# Nanobody variants against a BrnT family toxin

Target, a bacterial BrnT family toxin: MDDIILAECIGFEWDDGNRIKNRIKHEVLHWECEQVFFNSPILIQQDVKHSQCETRYYILGQTDAGRKLFIVFTIRNQLVRVISARDMSKKERYAYEKA

Starting nanobody (the binder), numbered sequentially along its chain: QVQLVESGGGLVQPGGSLRLSCAASGSIFSKSIMGWYRQAPGKQRELVAHINSTGRTNYADSVKGRFTISRDNAKNTVYLQMNSLKPEDTAVYYCNERDSLSLGDGSSLRRIDLSWGQGTQVTVSS

Predicted starting complex, target first:
Amino acid sequence: MDDIILAECIGFEWDDGNRIKNRIKHEVLHWECEQVFFNSPILIQQDVKHSQCETRYYILGQTDAGRKLFIVFTIRNQLVRVISARDMSKKERYAYEKA
Amino acid sequence: QVQLVESGGGLVQPGGSLRLSCAASGSIFSKSIMGWYRQAPGKQRELVAHINSTGRTNYADSVKGRFTISRDNAKNTVYLQMNSLKPEDTAVYYCNERDSLSLGDGSSLRRIDLSWGQGTQVTVSS
Repeated sequence: MDDIILAECIGFEWDDGNRIKNRIKHEVLHWECEQVFFNSPILIQQDVKHSQCETRYYILGQTDAGRKLFIVFTIRNQLVRVISARDMSKKERYAYEKA
Repeated sequence: QVQLVESGGGLVQPGGSLRLSCAASGSIFSKSIMGWYRQAPGKQRELVAHINSTGRTNYADSVKGRFTISRDNAKNTVYLQMNSLKPEDTAVYYCNERDSLSLGDGSSLRRIDLSWGQGTQVTVSS
């Protein structure tokens, strides 16, 4: 497991697919996703179950406005690529607040 | 935990240079990832550069070749040397400190904490 890959990221990768999908399905804007990576605290875990072809991670964090999000992402060429983003579930919020 | 204070901002002409400093106090600076980010009005905060505990650097494409990040662990300070400044570099520049990312074996959630400075204004204008 290579912890350094996320630490060396230089930005985010967006296309119409991942930007529009999360906006329509969960009303999460792409800049809300980016904010999560910059607001303390961040809870993160590798998604071992879904990391067969490309390593996937999920993150619990908050936007600048305090909206608590669950985000699934991967890293390509030092760029974070958001796969999906939604509001945290009750269980996820509890874990985040206890952290 | 970590307190960060930026300095060195100001008004410069296009083509000019500035050196930003970020003094850190608190926990273990030498084991942290230090970075510079910037935010122009109406835009999201974006990476400029970061430097890890062993000195490895990464830069946004927009600043490669013009900006240099460095760290002085004895002084708990990170620097950003900005050369060949352009009007597009106008922004508030923020210093950032964060824990090294460690995911362990992936069996549990790992907490990462971040610290930000208050920012220093850089304005590039005639």

All structures and outcomes here come from computation, so every effect on binding is a prediction and not a measurement.

Variant 1. L101Y/S108R/D113H changes the starting design, the first parent, in CDR3. Leu101 grazes target Asp3, Ser108 lies lightly against target Ile44 and Gln45, and Asp113 hydrogen-bonds to target Ser40. The variant ranks far lower and has no reliable modelled pose. Losing the Ser40 bond may contribute, but the three changes cannot be separated.

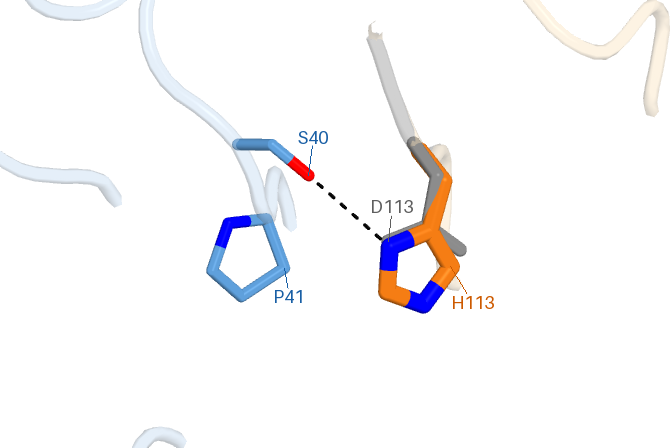
D113H near target Ser40 and Pro41, with the old side chain in gray, the new one in orange and target residues in blue. Each close-up shows one of several predicted models, with close polar atoms joined by dashes; some don't hold up in repeat predictions, and the text doesn't count them.

Variant 2. R56E/G104I/R111I removes a CDR2 salt bridge from Arg56 to target Glu8. In CDR3, Gly104 has no lasting contact, while Arg111 rests on target Pro41 and Leu43 and hydrogen-bonds to the Ala99 backbone. The result ranks far lower. No dependable pose emerges; Glu56 could repel target Glu8, and isoleucine cannot supply arginine's side-chain hydrogen bond.

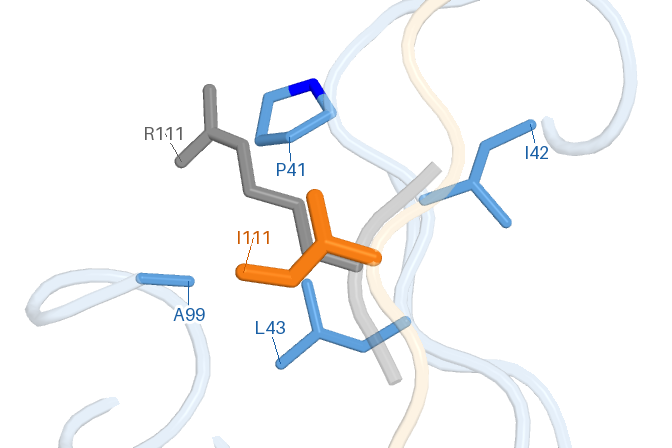
R111I with target Pro41, Ile42, Leu43 and Ala99.

Variant 3. L109E replaces a CDR3 leucine nestled against target Leu43, Ile44 and Tyr58. This change alone ranks far below the parent, with the binder's placement uncertain. Pressing a carboxylate against this hydrophobic patch probably costs hydration without offering a compensating partner.

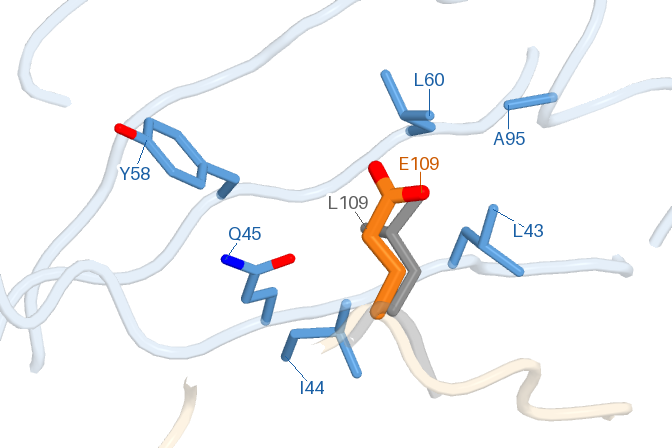
L109E among target Leu43, Ile44, Gln45, Tyr58, Leu60 and Ala95.

Variant 4. S107R enlarges a CDR3 serine that only brushes target Gln45. It ranks much lower and yields no trustworthy complex. So slight an original contact does not explain the loss, though the loop may need a small residue here.

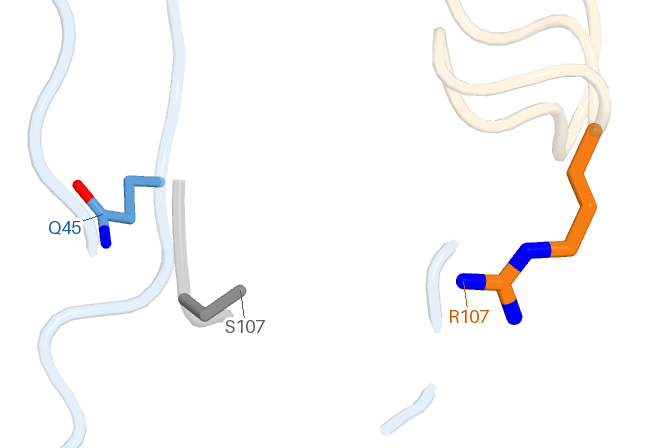
S107R near target Gln45, with the variant overlaid on the parent's pose.

Variant 5. R56P again alters the CDR2 arginine that pairs with target Glu8. The variant ranks about level with the parent, which is kept. Pro56 makes no persistent contact, so the salt bridge appears dispensable, and its removal alone is unlikely to explain variant 2.

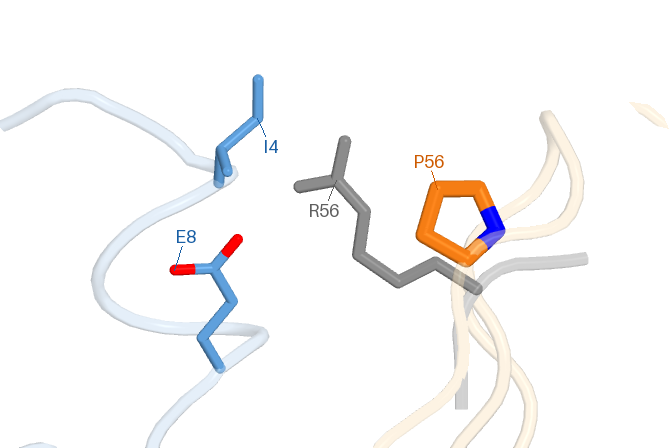
R56P with target Ile4 and Glu8.

Variant 6. R110E reverses the charge of a CDR3 residue whose backbone hydrogen-bonds to that of target Ile44. The ranking falls sharply. Glu110 keeps that bond, but binder Asp113 loses target Ser40 and binder Leu114 loses target Asn39. An acidic side chain may be unwelcome near a target rich in acidic residues, unsettling the loop further along.

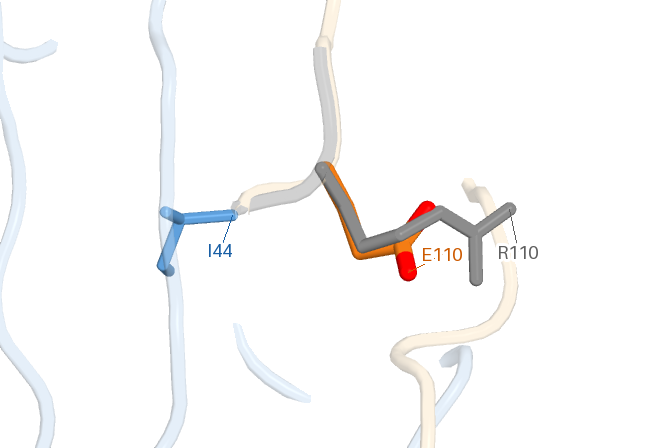
R110E beside target Ile44.

Variant 7. H50Y/G106S/L109Y spans two loops. His50 in CDR2 hydrogen-bonds to the backbone of target Ala7 and Cys9 and touches Glu8; Gly106 bonds through its backbone to target Gln45; Leu109 covers target Leu43, Ile44 and Tyr58. Together they rank lower. Tyr50 keeps the Ala7 bond but not the one to Cys9, and Ser106 merely skims target Gln45 and Gln46. Tyr109 extends to target Gln45 and Leu60, and binder Arg111 settles against target Ala99, yet the binder's Gln44 and Asp113 lose target Trp31 and Ser40, respectively. The added packing apparently does not repay these losses.

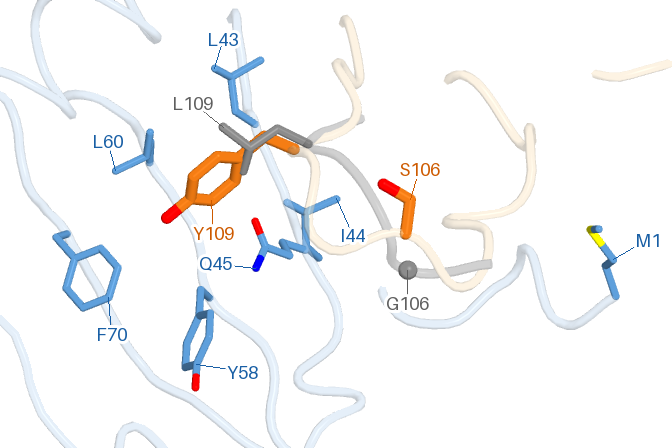
L109Y and G106S with target residues including Leu43, Ile44, Gln45, Tyr58 and Leu60.

Variant 8. L109S/I112K/L114Y alters three aliphatic CDR3 residues. Leu109 lies on the target's Leu43 patch, Ile112 touches target Ile44 and pairs backbones with Ile42, and Leu114 contacts target Phe38 and Asn39 while its backbone bonds to Ser40. This combination ranks far lower, without a credible pose. Serine and lysine probably suit the nonpolar surface poorly, and tyrosine may crowd it, though none is tested alone.

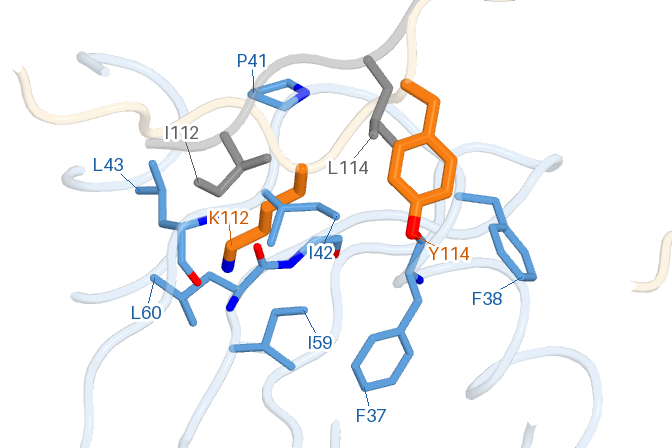
L114Y and I112K overlaid on the parent's pose, with target residues including Phe37, Phe38, Ile42 and Leu43.

Variant 9. R111V shortens the CDR3 arginine that spans target Pro41 and Leu43 and reaches the Ala99 backbone. It ranks far lower. Val111 retains only Leu43, and in CDR2, His50 and Asn58 lose their bonds to target Cys9 and Gln78, respectively. Arginine's long stem and polar tip seem to steady the whole binder, which would also fit variant 2.

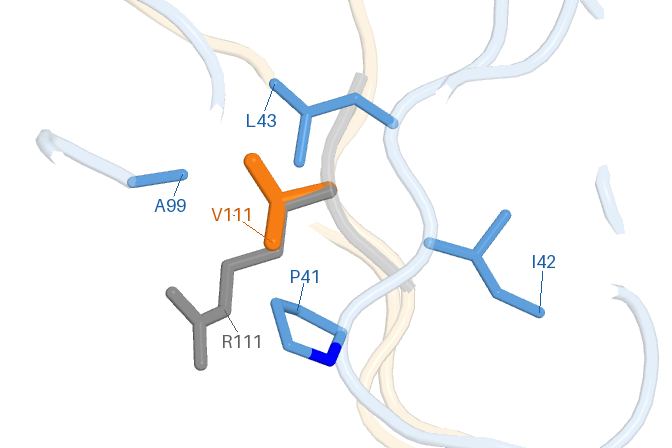
R111V with target Pro41, Ile42, Leu43 and Ala99.

Variant 10. D113R exchanges the CDR3 aspartate bonded to target Ser40 for a long, positive residue. The parent ranks higher than this variant. Arg113 hardly meets Ser40, and neighbouring Arg111 leaves target Pro41. Binder Asn52 gains a bond to target Glu8 and binder Ile112 gains contact with target Ile42, but a short hydrogen-bond acceptor seems the better fit here.

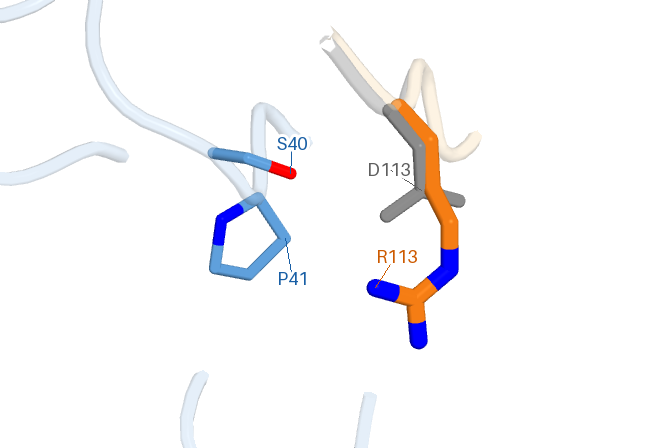
D113R beside target Ser40 and Pro41.

Variant 11. L103N/L109Y/I112W changes the CDR3 residues clustered around target Ile44. Leu103 also touches target Tyr57, Leu109 touches target Leu43 and Tyr58, and Ile112 pairs backbones with target Ile42. A far lower ranking follows, and no pose is well defined. Tyr109 allowed a pose in variant 7, so polar Asn103 or bulky Trp112 may add the further damage.

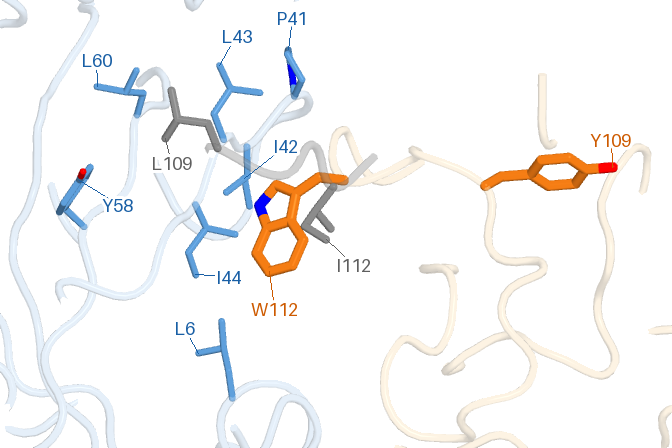
I112W and L109Y overlaid on the parent's pose, with target residues including Ile42, Leu43, Ile44 and Tyr58.

Variant 12. K31T/L109I/L114I alters Lys31 in CDR1, which has no stable contact, along with Leu109 on target Leu43, Ile44 and Tyr58 and Leu114 on target Phe38, Asn39 and Ser40. It ranks higher and becomes the parent. Thr31 stays clear of the target, and Ile109 shifts to target Gln45. Ile114 keeps Phe38 and the Ser40 bond while trading Asn39 for Ile42, which binder Ile112 now also packs against. Binder Leu103 and Gly106 let go of target Ile44 and Gln45, respectively. Isoleucine preserves hydrophobicity and favors an extended backbone, which may suit pairing with the target strand, but no single change can be credited.

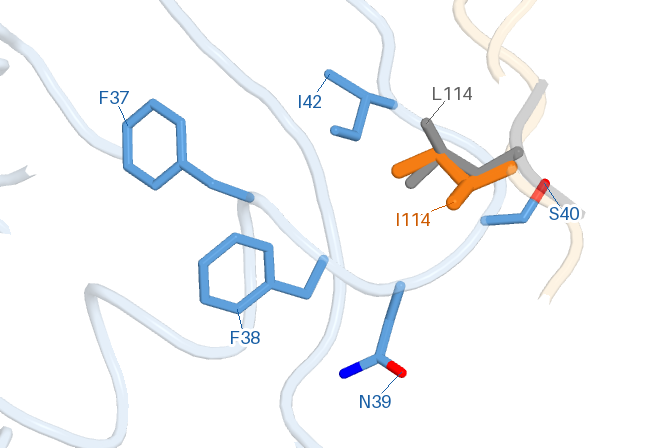
L114I among target Phe37, Phe38, Asn39, Ser40 and Ile42.

Variant 13. N52I/S108Y/I114E changes Asn52 in CDR2, loosely beside target Glu8; Ser108, at the fringe of target Ile44 and Gln45; and Ile114, seated on target Phe38 and Ile42. Against the new parent it ranks far lower, with no reliable placement. A charge on that nonpolar seat is a plausible cause, although the other changes may contribute.

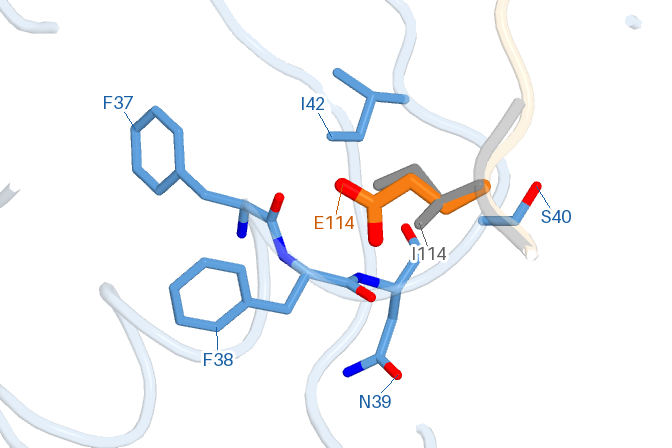
I114E overlaid on the parent's pose, near target Phe37, Phe38, Asn39, Ser40 and Ile42.

Variant 14. R98K/R110H/D113E falls within CDR3. Arg98 grazes target Leu6 and Ala7, Arg110 pairs backbones with target Ile44, and Asp113 bonds to target Ser40. The set ranks much lower and leaves the pose unresolved. Two changes preserve charge, so side-chain length and shape may matter, as may the weaker positive charge at binder position 110.

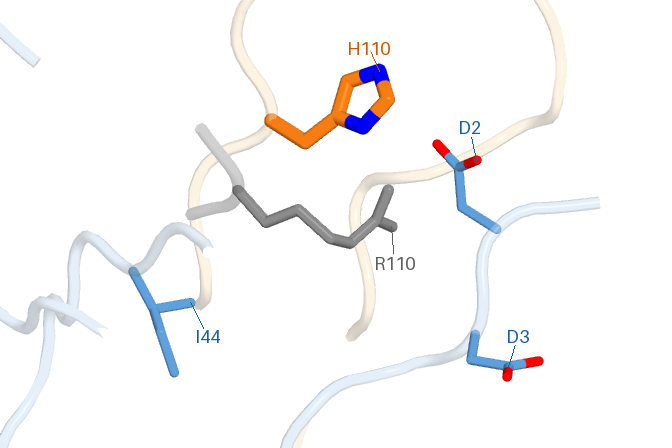
R110H overlaid on the parent's pose, near target Asp2, Asp3 and Ile44.

Variant 15. R98E/S100R/S108I replaces Arg98, lightly touching target Leu6 and Ala7; Ser100, resting on target Ile4; and Ser108, just reaching target Ile44 and Gln45. It ranks far below the parent. No convincing complex forms, and these modest contacts do not reveal why.

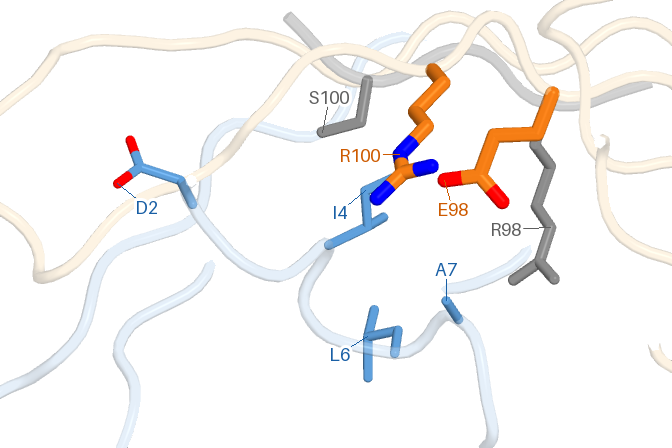
R98E and S100R overlaid on the parent's pose, with target Asp2, Ile4, Leu6 and Ala7.

Variant 16. I33T/I112V/D113N changes Ile33 in CDR1, which lies against target Ile4 and Ala7. In CDR3, Ile112 covers target Ile42 and Ile44, and Asp113 bonds to target Ser40. The variant ranks far lower. Thr33 only brushes Ala7, Val112 keeps the backbone bond to Ile42 but loses its packing, and Asn113 scarcely reaches Ser40. Each site loosens, so the cause is ambiguous.

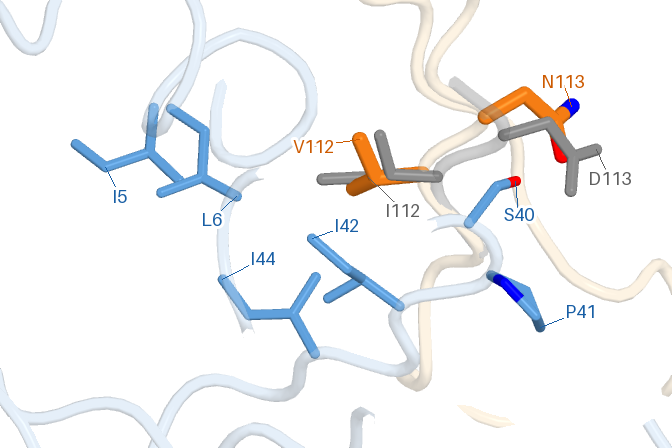
I112V and D113N with target Ile5, Leu6, Ser40, Pro41, Ile42 and Ile44.

Variant 17. I33T is now made alone, replacing the CDR1 isoleucine on target Ile4 and Ala7. It ranks far higher and is carried forward as the parent. Thr33 hydrogen-bonds to target Asp2 through both side chain and backbone, and binder Asp99 and Ser100 gain bonds to the backbone of target Met1. A small hydroxyl side chain appears to let the target's N-terminal segment settle against the binder. The loss in variant 16 therefore points to I112V, D113N or both.

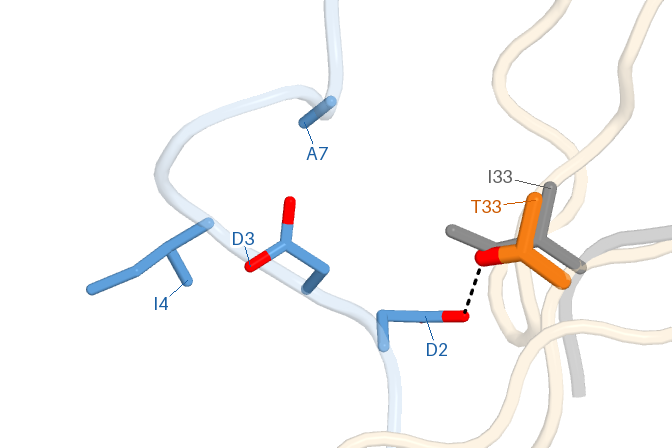
I33T with target Asp2, Asp3, Ile4 and Ala7.

Variant 18. S53V replaces a CDR2 serine that, in this parent, bonds to target Asp2 through its hydroxyl and backbone. The change ranks far lower. Val53 has no lasting contact, and binder Thr33 and Asn52 lose Asp2 too. These residues probably hold the carboxylate cooperatively, and valine removes a donor while adding nonpolar bulk.

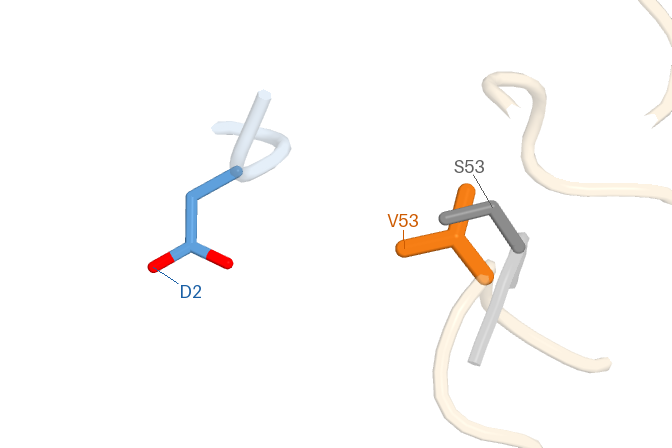
S53V beside target Asp2.

Variant 19. R98K/R110G/I112T alters Arg98, in faint contact with target Met1, Asp3, Leu6 and Phe37; Arg110, backbone-paired with target Ile44; and Ile112, which pairs with target Ile42 and packs against it, Asp3 and Ile44. It ranks far lower, with no dependable pose. Glycine may loosen the paired strand and threonine weaken its packing, but neither is isolated.

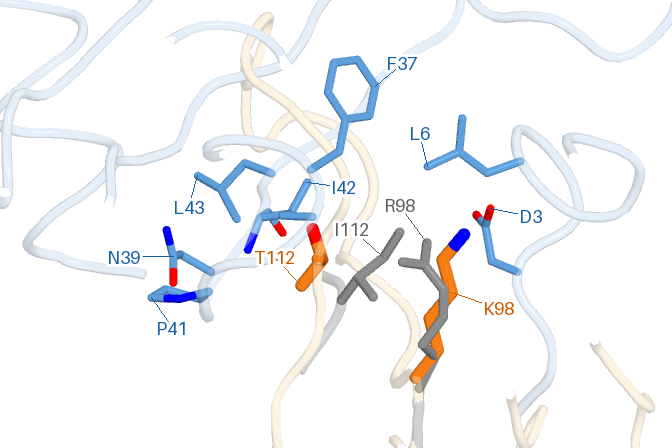
I112T and R98K overlaid on the parent's pose, with target residues including Asp3, Leu6, Phe37 and Ile42.

The best design overall is variant 17, which carries K31T/I33T/L109I/L114I, ranks far higher than the start and has a confidently predicted interface.

Final sequence: QVQLVESGGGLVQPGGSLRLSCAASGSIFSTSTMGWYRQAPGKQRELVAHINSTGRTNYADSVKGRFTISRDNAKNTVYLQMNSLKPEDTAVYYCNERDSLSLGDGSSIRRIDISWGQGTQVTVSS

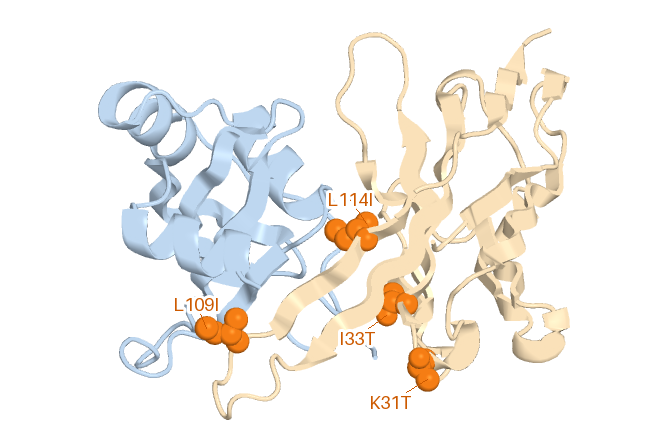
The final complex, with the target in pale blue, the binder in pale orange and side chains that differ from the start as orange spheres.

The predictions favor a CDR3 that runs along the target's Ile42–Gln45 strand, with backbone bonds from binder positions 110, 112 and 114 to target Ile44, Ile42 and Ser40. Binder positions 109, 112 and 114 suit medium aliphatic side chains, here isoleucines, covering that strand and target Phe38. Arginine is preferred at 110 and at 111, where it reaches target Pro41, Leu43 and Ala99. Asp113 outranks arginine, although its Ser40 bond is absent from the final model.

At the target's N-terminus, the predictions favor small hydroxyl residues at binder positions 33 and 53 to hold Asp2, supported by bonds from binder Thr31, Asp99 and Ser100 to the Met1 backbone. The binder's Tyr37 and Trp116 on target Phe38, Leu47 on target Ile10 and Gln44 on target Trp31 add framework contacts that were never varied, while the Arg56 salt bridge looks optional.

The modelled results argue against glutamate at binder positions 109 and 110, valine at 53 and 111, and arginine at 107 and 113. Less certainly, because they appear only in combinations, they also disfavor aromatic or polar replacements at 109, 112 and 114.